Q: The target is a DUF2513 domain-containing protein from a Helicobacter species, and the binder is an antibody Fv with a VH and a VL chain, each numbered sequentially.
Target sequence: MEKEMKNIELFDRYTGLIFTELLEEFPLKKWIHIESFTKIPLVNELEHPYENKIFIGTLQWLAEEGYIKMKTPNHYGAECILTGKALALLKSKPKSIQENGKSYGEMLIEMSKIAGGEGFNAVVNAILSKIL
Starting design, VH then VL: VH: EVQLQQSGPELVQPGASVKISCKTSGYTSTDIVFHWVKQSHGKSLEWIGGIALDSGLTSYKQSFKDKATLTVDKSSSTAYMELNSLTSEDSAVYYCATQKLDYWGQGTLVTVSA VL: DILLTQSPAILSVSPGERVSFSCRASQSVGTELHWFQQRINGSPRLLIEYATTRASGIPSRFSGSGSGTDFTLTINSVESEDIADYYCQQPDVGGRTFGSGTKLEIK

Predicted structure:
């Protein structure tokens, strides 16, 4: 019963990666390149594969819910920046994950450097529980 | 130049625990990540987990979550891996490596005897 | 987890020959695939990062190609010091994995 659907797994993954990338560059605007996140090459194709559609939907949802500001995307990506709402969340400190004095944002960045296991997903799930 | 020096070989009995060290030198910052990798005889490399030196934050492969415990000593720039409840399946060479897997320790042989 | 399948398990070639190692991913990894060499009794050594970029100090006879799911490591003229096991590896945030390995032997 608790196995996530593929679309939700991708949404969670992409949300974590988007927040990580934008936080590392904040307050500079960052070009979010779809292929860098989905890892699916866009060679002369006019239609996006499924993963890219979910990624674009994730960007649009985060913008509509007030977590990022985004210029109109083109076929390859969009220029984005975190909002104050997202930054406030990412600067807050969890109490139910490893006790180390780090904010959600700091934990995302460190877990992306380790890049493996359950650590990155655990932080993303904690962030998403605060969003919802 | 970055160097990772691991502790020496271990011969241990089933059910025991072992703690392996990995000391880095030549780094000028504390934002180091240590990875731990298992290589059983005649088999491929298997990522166990990683730990950030500065924060002590860890991430584990699920199959190693109850087997391995990663810690760091920030003052000595040393990472540790403890393996518990050892069985013959834990006999392997264990490596530490840096964030990009570009610098590796010399490996630590753990042999679990019957 | 992303499964990396290397083939063949063993390559036997003569010195000076061109040899190619295959790595196939169970899902697309883009260009995020790295190659390692491990000589007998040695630690792994990074050869190629991001599918095509030689790591520092790696001889030009080593090259990598591919993207998505199919990747190739090539040695254009094998030398005796190239006797080793070769592994591909991918660094995904959800789980790092290594390939099964290919052993290079010199006839």
């Amino acid at each position: 019963m608790e196995k996530e659907m593929k679309n939700i797994e991708l949404f969670d993954r992409y949300t974590g990666l988007i927040f990580t990338e934008l936080l590392e560059e904040f307050p500079l605007k960052k070009w979010i390149h779809i292929e860098s996140f989905t890892k699916i090459p866009l060679v002369n194709e006019l239609e996006h594969p499924y993963e890219n559609k979910i990624f674009i939907g994730t960007l649009q949802w985060l913008a509509e819910e007030g977590y990022i500001k985004m210029k109109t995307p083109n076929h390859y990506g969009a220029e984005c920046i975190l909002t104050g709402k997202a930054l406030a969340l990412l600067k807050s400190k969890p109490k139910s994950i490893q006790e180390n004095g780090k904010s959600y944002g700091e934990m995302l960045i460190e877990m992306s450097k380790i890049a493996g296991g359950e650590g990155f997903n655990a932080v993303v799930n904690a962030i998403l529980s605060k969003i919802l | 130049e970055v160097q990772l020096q691991q502790s020496g070989p271990e011969l241990v009995q089933p059910g025991a625990s072992v703690k392996i060290s990995c000391k880095t030198s030549g780094y000028t910052s504390t934002d180091i990540v240590f990875h731990w990798v298992k290589q059983s005889h005649g088999k491929s490399l298997e990522w166990i987990g990683g730990i950030a030196l500065d924060s002590g934050l860890t991430s584990y492969k699920q199959s190693f979550k109850d087997k391995a415990t990663l810690t760091v000593d920030k003052s000595s720039s040393t990472a540790y891996m403890e393996l518990n409840s050892l069985t013959s399946e834990d006999s392997a060479v264990y490596y530490c490596a840096t964030q990009k897997l570009d610098y590796w320790g010399q490996g630590t042989l753990v042999t679990v005897s019957a | 987890d992303i499964l990396l399948t290397q083939s063949p398990a063993i390559l036997s070639v003569s010195p000076g020959e061109r040899v190619s190692f295959s790595c196939r991913a169970s899902q697309s990894v883009g260009t995020e695939l790295h190659w390692f060499q491990q000589r007998i009794n040695g630690s792994p050594r990074l050869l190629i990062e991001y599918a095509t970029t030689r790591a520092s100090g790696i001889p030009s006879r080593f090259s990598g190609s591919g993207s998505g799911t199919d990747f190739t490591l090539t040695i254009n003229s094998v030398e005796s010091e190239d006797i080793a096991d070769y592994y591909c590896q991918q660094p995904d945030v959800g789980g790092r994995t290594f390939g099964s390995g290919t052993k290079l032997e010199i006839k």
How does this design sit?

A: Both chains meet around the target's 113–119 stretch. VH V33 and H35 rest on target I114, and VH L57 sits among target M107, E110 and M111. VH S55 hydrogen-bonds target E110, while the S59 side chain bonds the backbone of target G116 and G119. On VL, E32 pairs with the positive charge of target K39, V93 lies against target L17, A115 and F120, and the R96 side chain bonds the backbone of target I114 and A115. All of this is modelled: the structures and binding calls alike are computed, not measured.

Q: Do VH S55→T and S59→L together exceed the parent, retain its binding or fall short?

A: They fall far short, by prediction, so the parent stays. S55 touches target K102 and bonds E110; S59 bonds backbone at G116 and G119. Neither replacement settles into a reliable modelled position. Leucine has no hydroxyl to replace the one at 59, which may be part of the trouble, but the pair can't be separated.

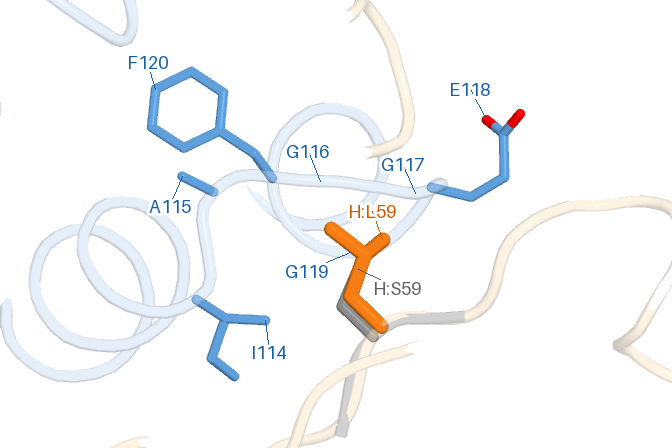
VH S59→L near target I114, G116 and G119, with the old side chain gray, the new one orange and the target blue. Each close-up shows one of several predicted models, with close polar atoms joined by dashes; the text follows the consensus of the predictions, so the two can differ.

Q: Does affinity improve with VH L57→I and VL V93→L?

A: No, predicted affinity drops sharply, and neither substitution is kept. L57 packs among target Q98, N100, M107, E110 and M111; V93 covers L17, A115 and F120 and shares a backbone bond with G116. The model places neither new side chain with confidence. All these residues are oily, so lost greasiness isn't the cause; a poorer fit of shape or size is a reasonable guess.

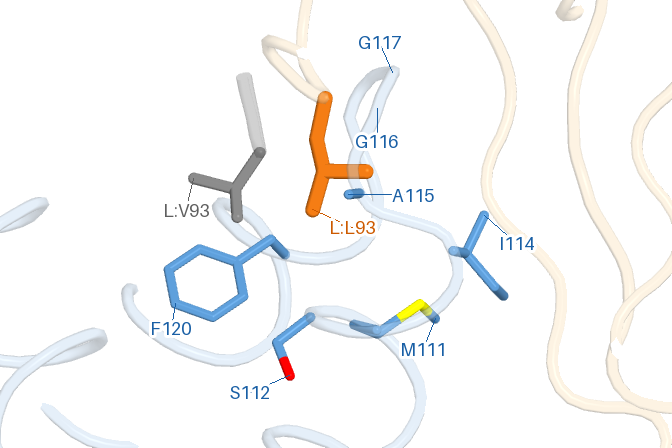
VL V93→L, laid onto the parent's pose, near target S112, A115, G116 and F120.

Q: Where do VH G50→R and T58→S land relative to the parent?

A: Far below it in the predictions, so the parent is unchanged. G50 only grazes target I114, while T58 bonds target Q98 through both backbone and side chain. Neither variant residue gets a trustworthy placement. Serine keeps a hydroxyl, whereas arginine brings bulk and charge to a spot beside an oily residue, so R50 is the likelier culprit, though the pair doesn't prove it.

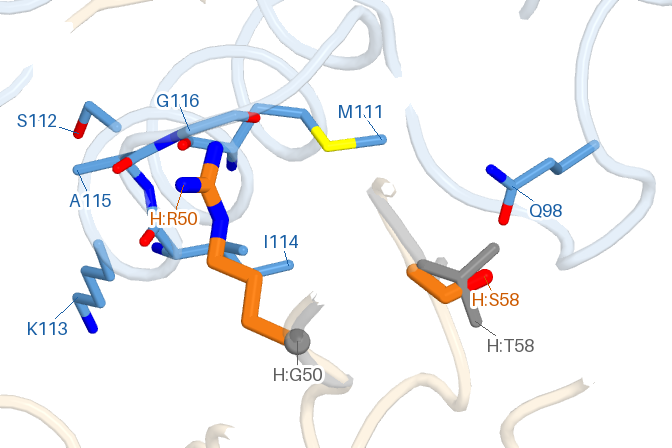
VH G50→R and T58→S, laid onto the parent's pose, near target Q98, K113 and I114.

Q: VH I51→K with S55→A: keep, cut or indifferent?

A: Cut; binding is predicted to worsen greatly. I51 lightly touches target I114, and S55 contacts K102 and bonds E110. The modelled contacts of both replacements are unreliable. Lysine puts a charge near oily I114, and alanine can't make the side-chain bond to E110. Either could contribute.

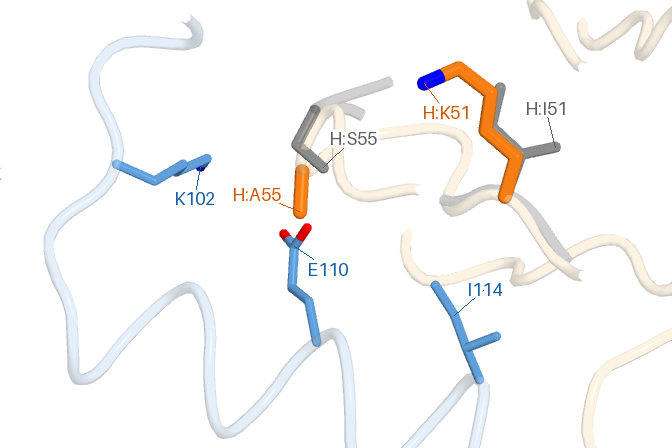
VH I51→K and S55→A, laid onto the parent's pose, near target K102, E110 and I114.

Q: Do VH Q99→N, VL G30→L and VL G94→F exceed the parent, retain its binding or fall short?

A: They exceed it in the predictions, and all three carry forward. N99 loses Q99's contact with target K113, and L30 trades a backbone bond with K39 for packing on E35 and K39. F94 replaces a glycine that hardly met the target and now covers R13, L17, F120 and N121. The VH D54 salt bridge to target K102 disappears, as does that residue's clash of charge with E110. The new oily and aromatic surface probably helps, but no single substitution can claim the gain.

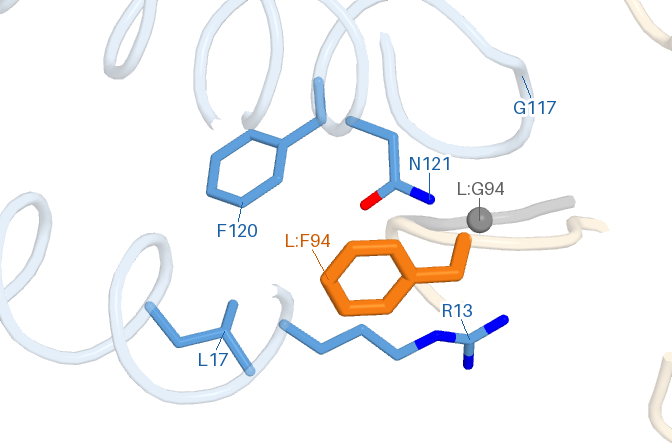
VL G94→F near target R13, L17, F120 and N121.

Q: Does affinity improve with VH H35→W, VL S28→W and VL V93→T?

A: No, predicted affinity falls steeply, and the parent stands. W35 still packs on target I114, adding A115 and side-chain bonds to the backbone of K113 and I114. W28 packs on K39 and P41 but gives up S28's bond to the K39 backbone. T93 loses V93's packing on F120, and its backbone bond moves from G116 to G117. A more polar residue at 93 may hurt, yet these contacts don't fully explain so large a drop.

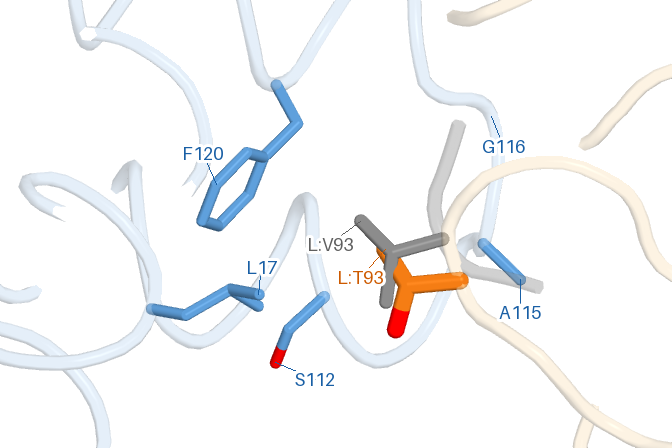
VL V93→T near target L17, G116 and F120.

Q: Where does VL P91→K land relative to the parent?

A: Far below it, by prediction, and the proline stays. P91 only brushes target A115, and the lysine finds no dependable modelled position. This substitution is alone, so the loss belongs to it. A long, charged side chain probably suits the small, nonpolar A115 poorly.

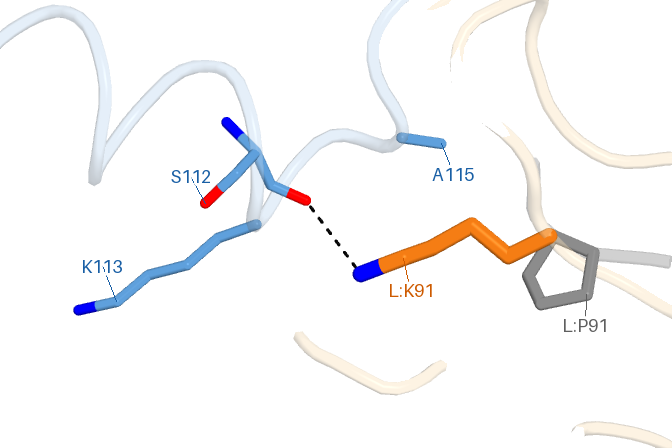
VL P91→K near target S112, K113 and A115.

Q: VL P91→R, V93→M and R96→T: keep, cut or indifferent?

A: Cut; binding is predicted to worsen. R91 packs on target A115, and M93 reaches L17, S112 and F120 while its backbone bond shifts from G116 to G117. T96 keeps contact with A115 but loses R96's side-chain bonds to the backbone of I114 and A115. That loss is a plausible cause, though the three aren't separated. The parent is unchanged.

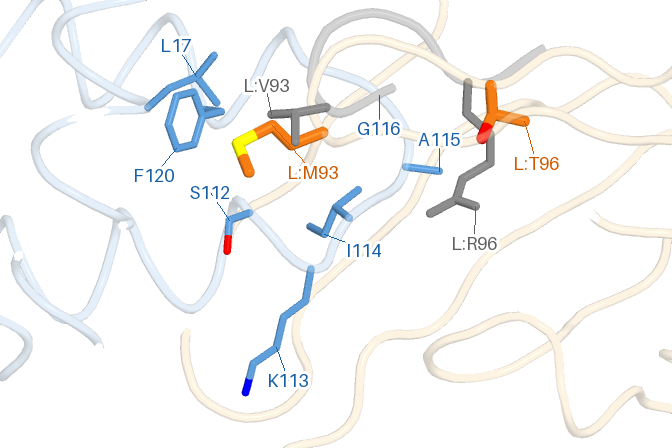
VL V93→M and R96→T near target L17, I114, A115 and F120.

Q: Do VH V33→I and VL V29→I exceed the parent, retain its binding or fall short?

A: They exceed it, as predicted, and both join the parent. I33 packs on target K113 and I114 just as V33 does, and I29, like V29, barely meets K39. Isoleucine is slightly larger and still oily, which may suit I114, but the contacts hardly change and don't settle which substitution matters.

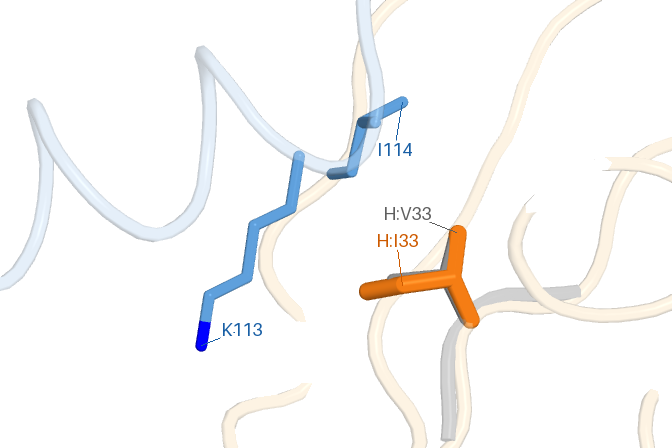
VH V33→I near target K113 and I114.

Q: Does affinity improve with VH S59→A and VL F94→S?

A: No, predicted affinity drops, and neither is kept. The S59 side chain bonds the backbone of target E118 and G119; A59 merely packs on G116. F94 covers R13, L17, F120 and N121, while S94 scarcely reaches R13 and G117. One change removes a hydroxyl and the other an aromatic surface, so both may cost binding.

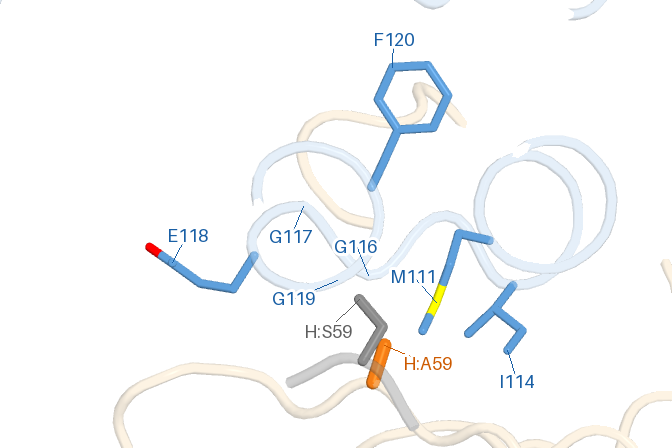
VH S59→A near target G116, E118 and G119.

Q: Where do VH L57→I and VL I29→R land relative to the parent?

A: Far below it in the predictions, so the parent stays. L57 packs on target M107, E110 and M111; I29 lies at the edge of K39. Neither replacement has a reliable modelled contact. Arginine beside K39 sets like charges near each other, a possible cost. L57→I has now fallen far short twice, each time with a different partner.

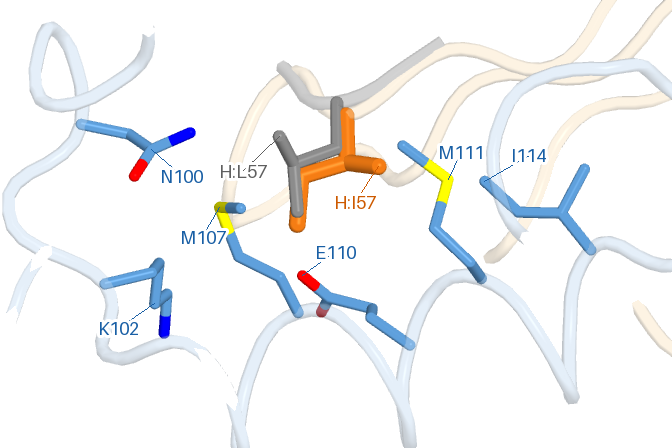
VH L57→I, laid onto the parent's pose, near target M107, E110 and M111.

Q: VL P91→V: keep, cut or indifferent?

A: Keep; binding is predicted to improve, and V91 enters the parent. P91 hardly touches target A115, whereas V91 packs on it, and neighboring V93 now also meets L17. Two salt bridges vanish elsewhere, VH D31 to target K113 and VH K65 to target E118, yet the prediction still rises. A compact, oily side chain seems to suit A115.

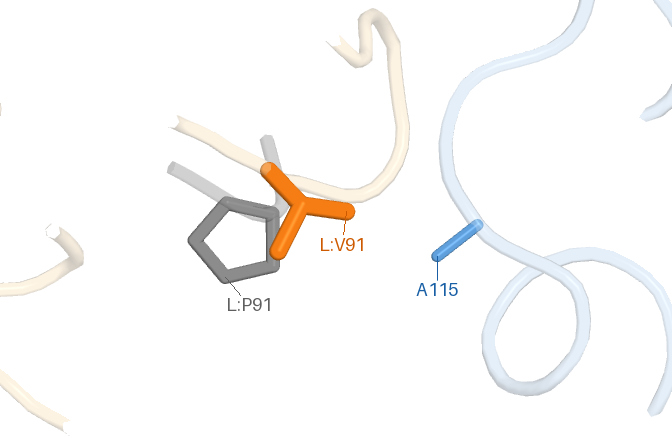
VL P91→V near target A115.

Q: Does VH S55→K exceed the parent, retain its binding or fall short?

A: It falls far short, by prediction, and S55 remains. S55 bonds target E110; K55 loses that bond and lies against K102 instead. Two positive charges side by side are a likely penalty. The backbone bond between VH Y60 and target E118 also disappears.

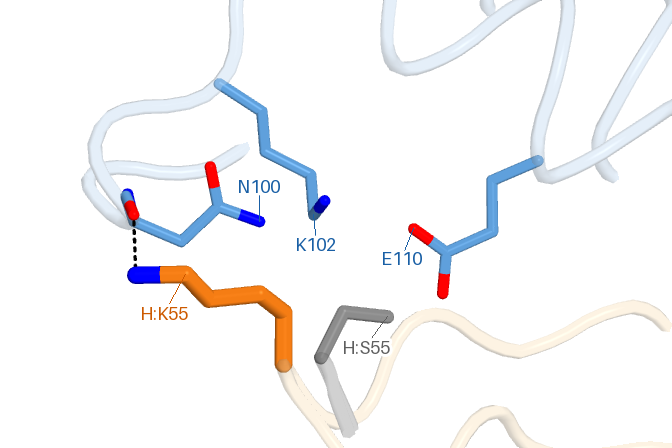
VH S55→K near target N100, K102 and E110.

Q: Does affinity improve with VL L30→W and F94→H?

A: No, predicted affinity drops, and the parent keeps both residues. W30 packs on target S36 and K39, where L30 packs on K39. H94 holds R13 and bonds N121 but loses F94's packing on L17 and F120. Histidine is more polar than phenylalanine, so that oily contact is probably missed, though W30 may share the blame.

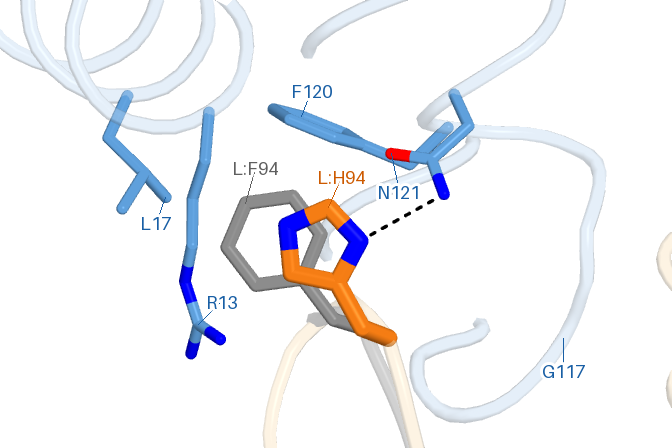
VL F94→H near target R13, L17, F120 and N121.

Q: Which design is best overall?

A: The parent as it now stands, with VH V33→I and Q99→N, and VL V29→I, G30→L, P91→V and G94→F. It is predicted to bind far better than the starting design.
Best design, VH then VL: VH: EVQLQQSGPELVQPGASVKISCKTSGYTSTDIIFHWVKQSHGKSLEWIGGIALDSGLTSYKQSFKDKATLTVDKSSSTAYMELNSLTSEDSAVYYCATNKLDYWGQGTLVTVSA VL: DILLTQSPAILSVSPGERVSFSCRASQSILTELHWFQQRINGSPRLLIEYATTRASGIPSRFSGSGSGTDFTLTINSVESEDIADYYCQQVDVFGRTFGSGTKLEIK

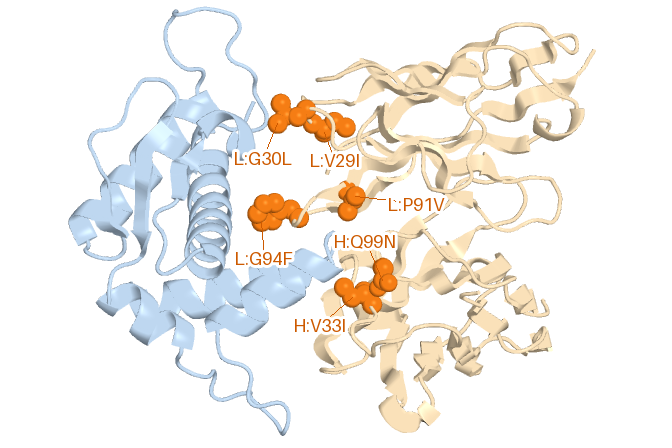
The whole final complex, target pale blue and binder pale orange, with side chains that differ from the start as orange spheres.

Q: What does this target want from a binder?

A: The predictions favor oily side chains over its nonpolar patches: isoleucine at VH 33 by I114, leucine at VH 57 by M107 and M111, valine at VL 93 by L17 and F120, and phenylalanine at VL 94 across L17 and F120. At VL 91, small and oily is best supported: valine alone gains, lysine alone loses badly, and arginine sits in a losing group.

They also favor keeping serine at VH 55, facing E110, and at VH 59, bonding backbone near G119. Lysine at 55 fails alone; the other replacements at these two positions fail only in company. VL R96 looks worth keeping for its backbone bonds, and VL E32 for its charge pairing with K39, though E32 is never varied.

What to avoid is added positive charge near K102, K39 or A115, and bulk or charge at VH 50 and 51 beside I114. The evidence at 50, 51, 93, 94 and 96 comes from combined substitutions, so those lessons remain tentative.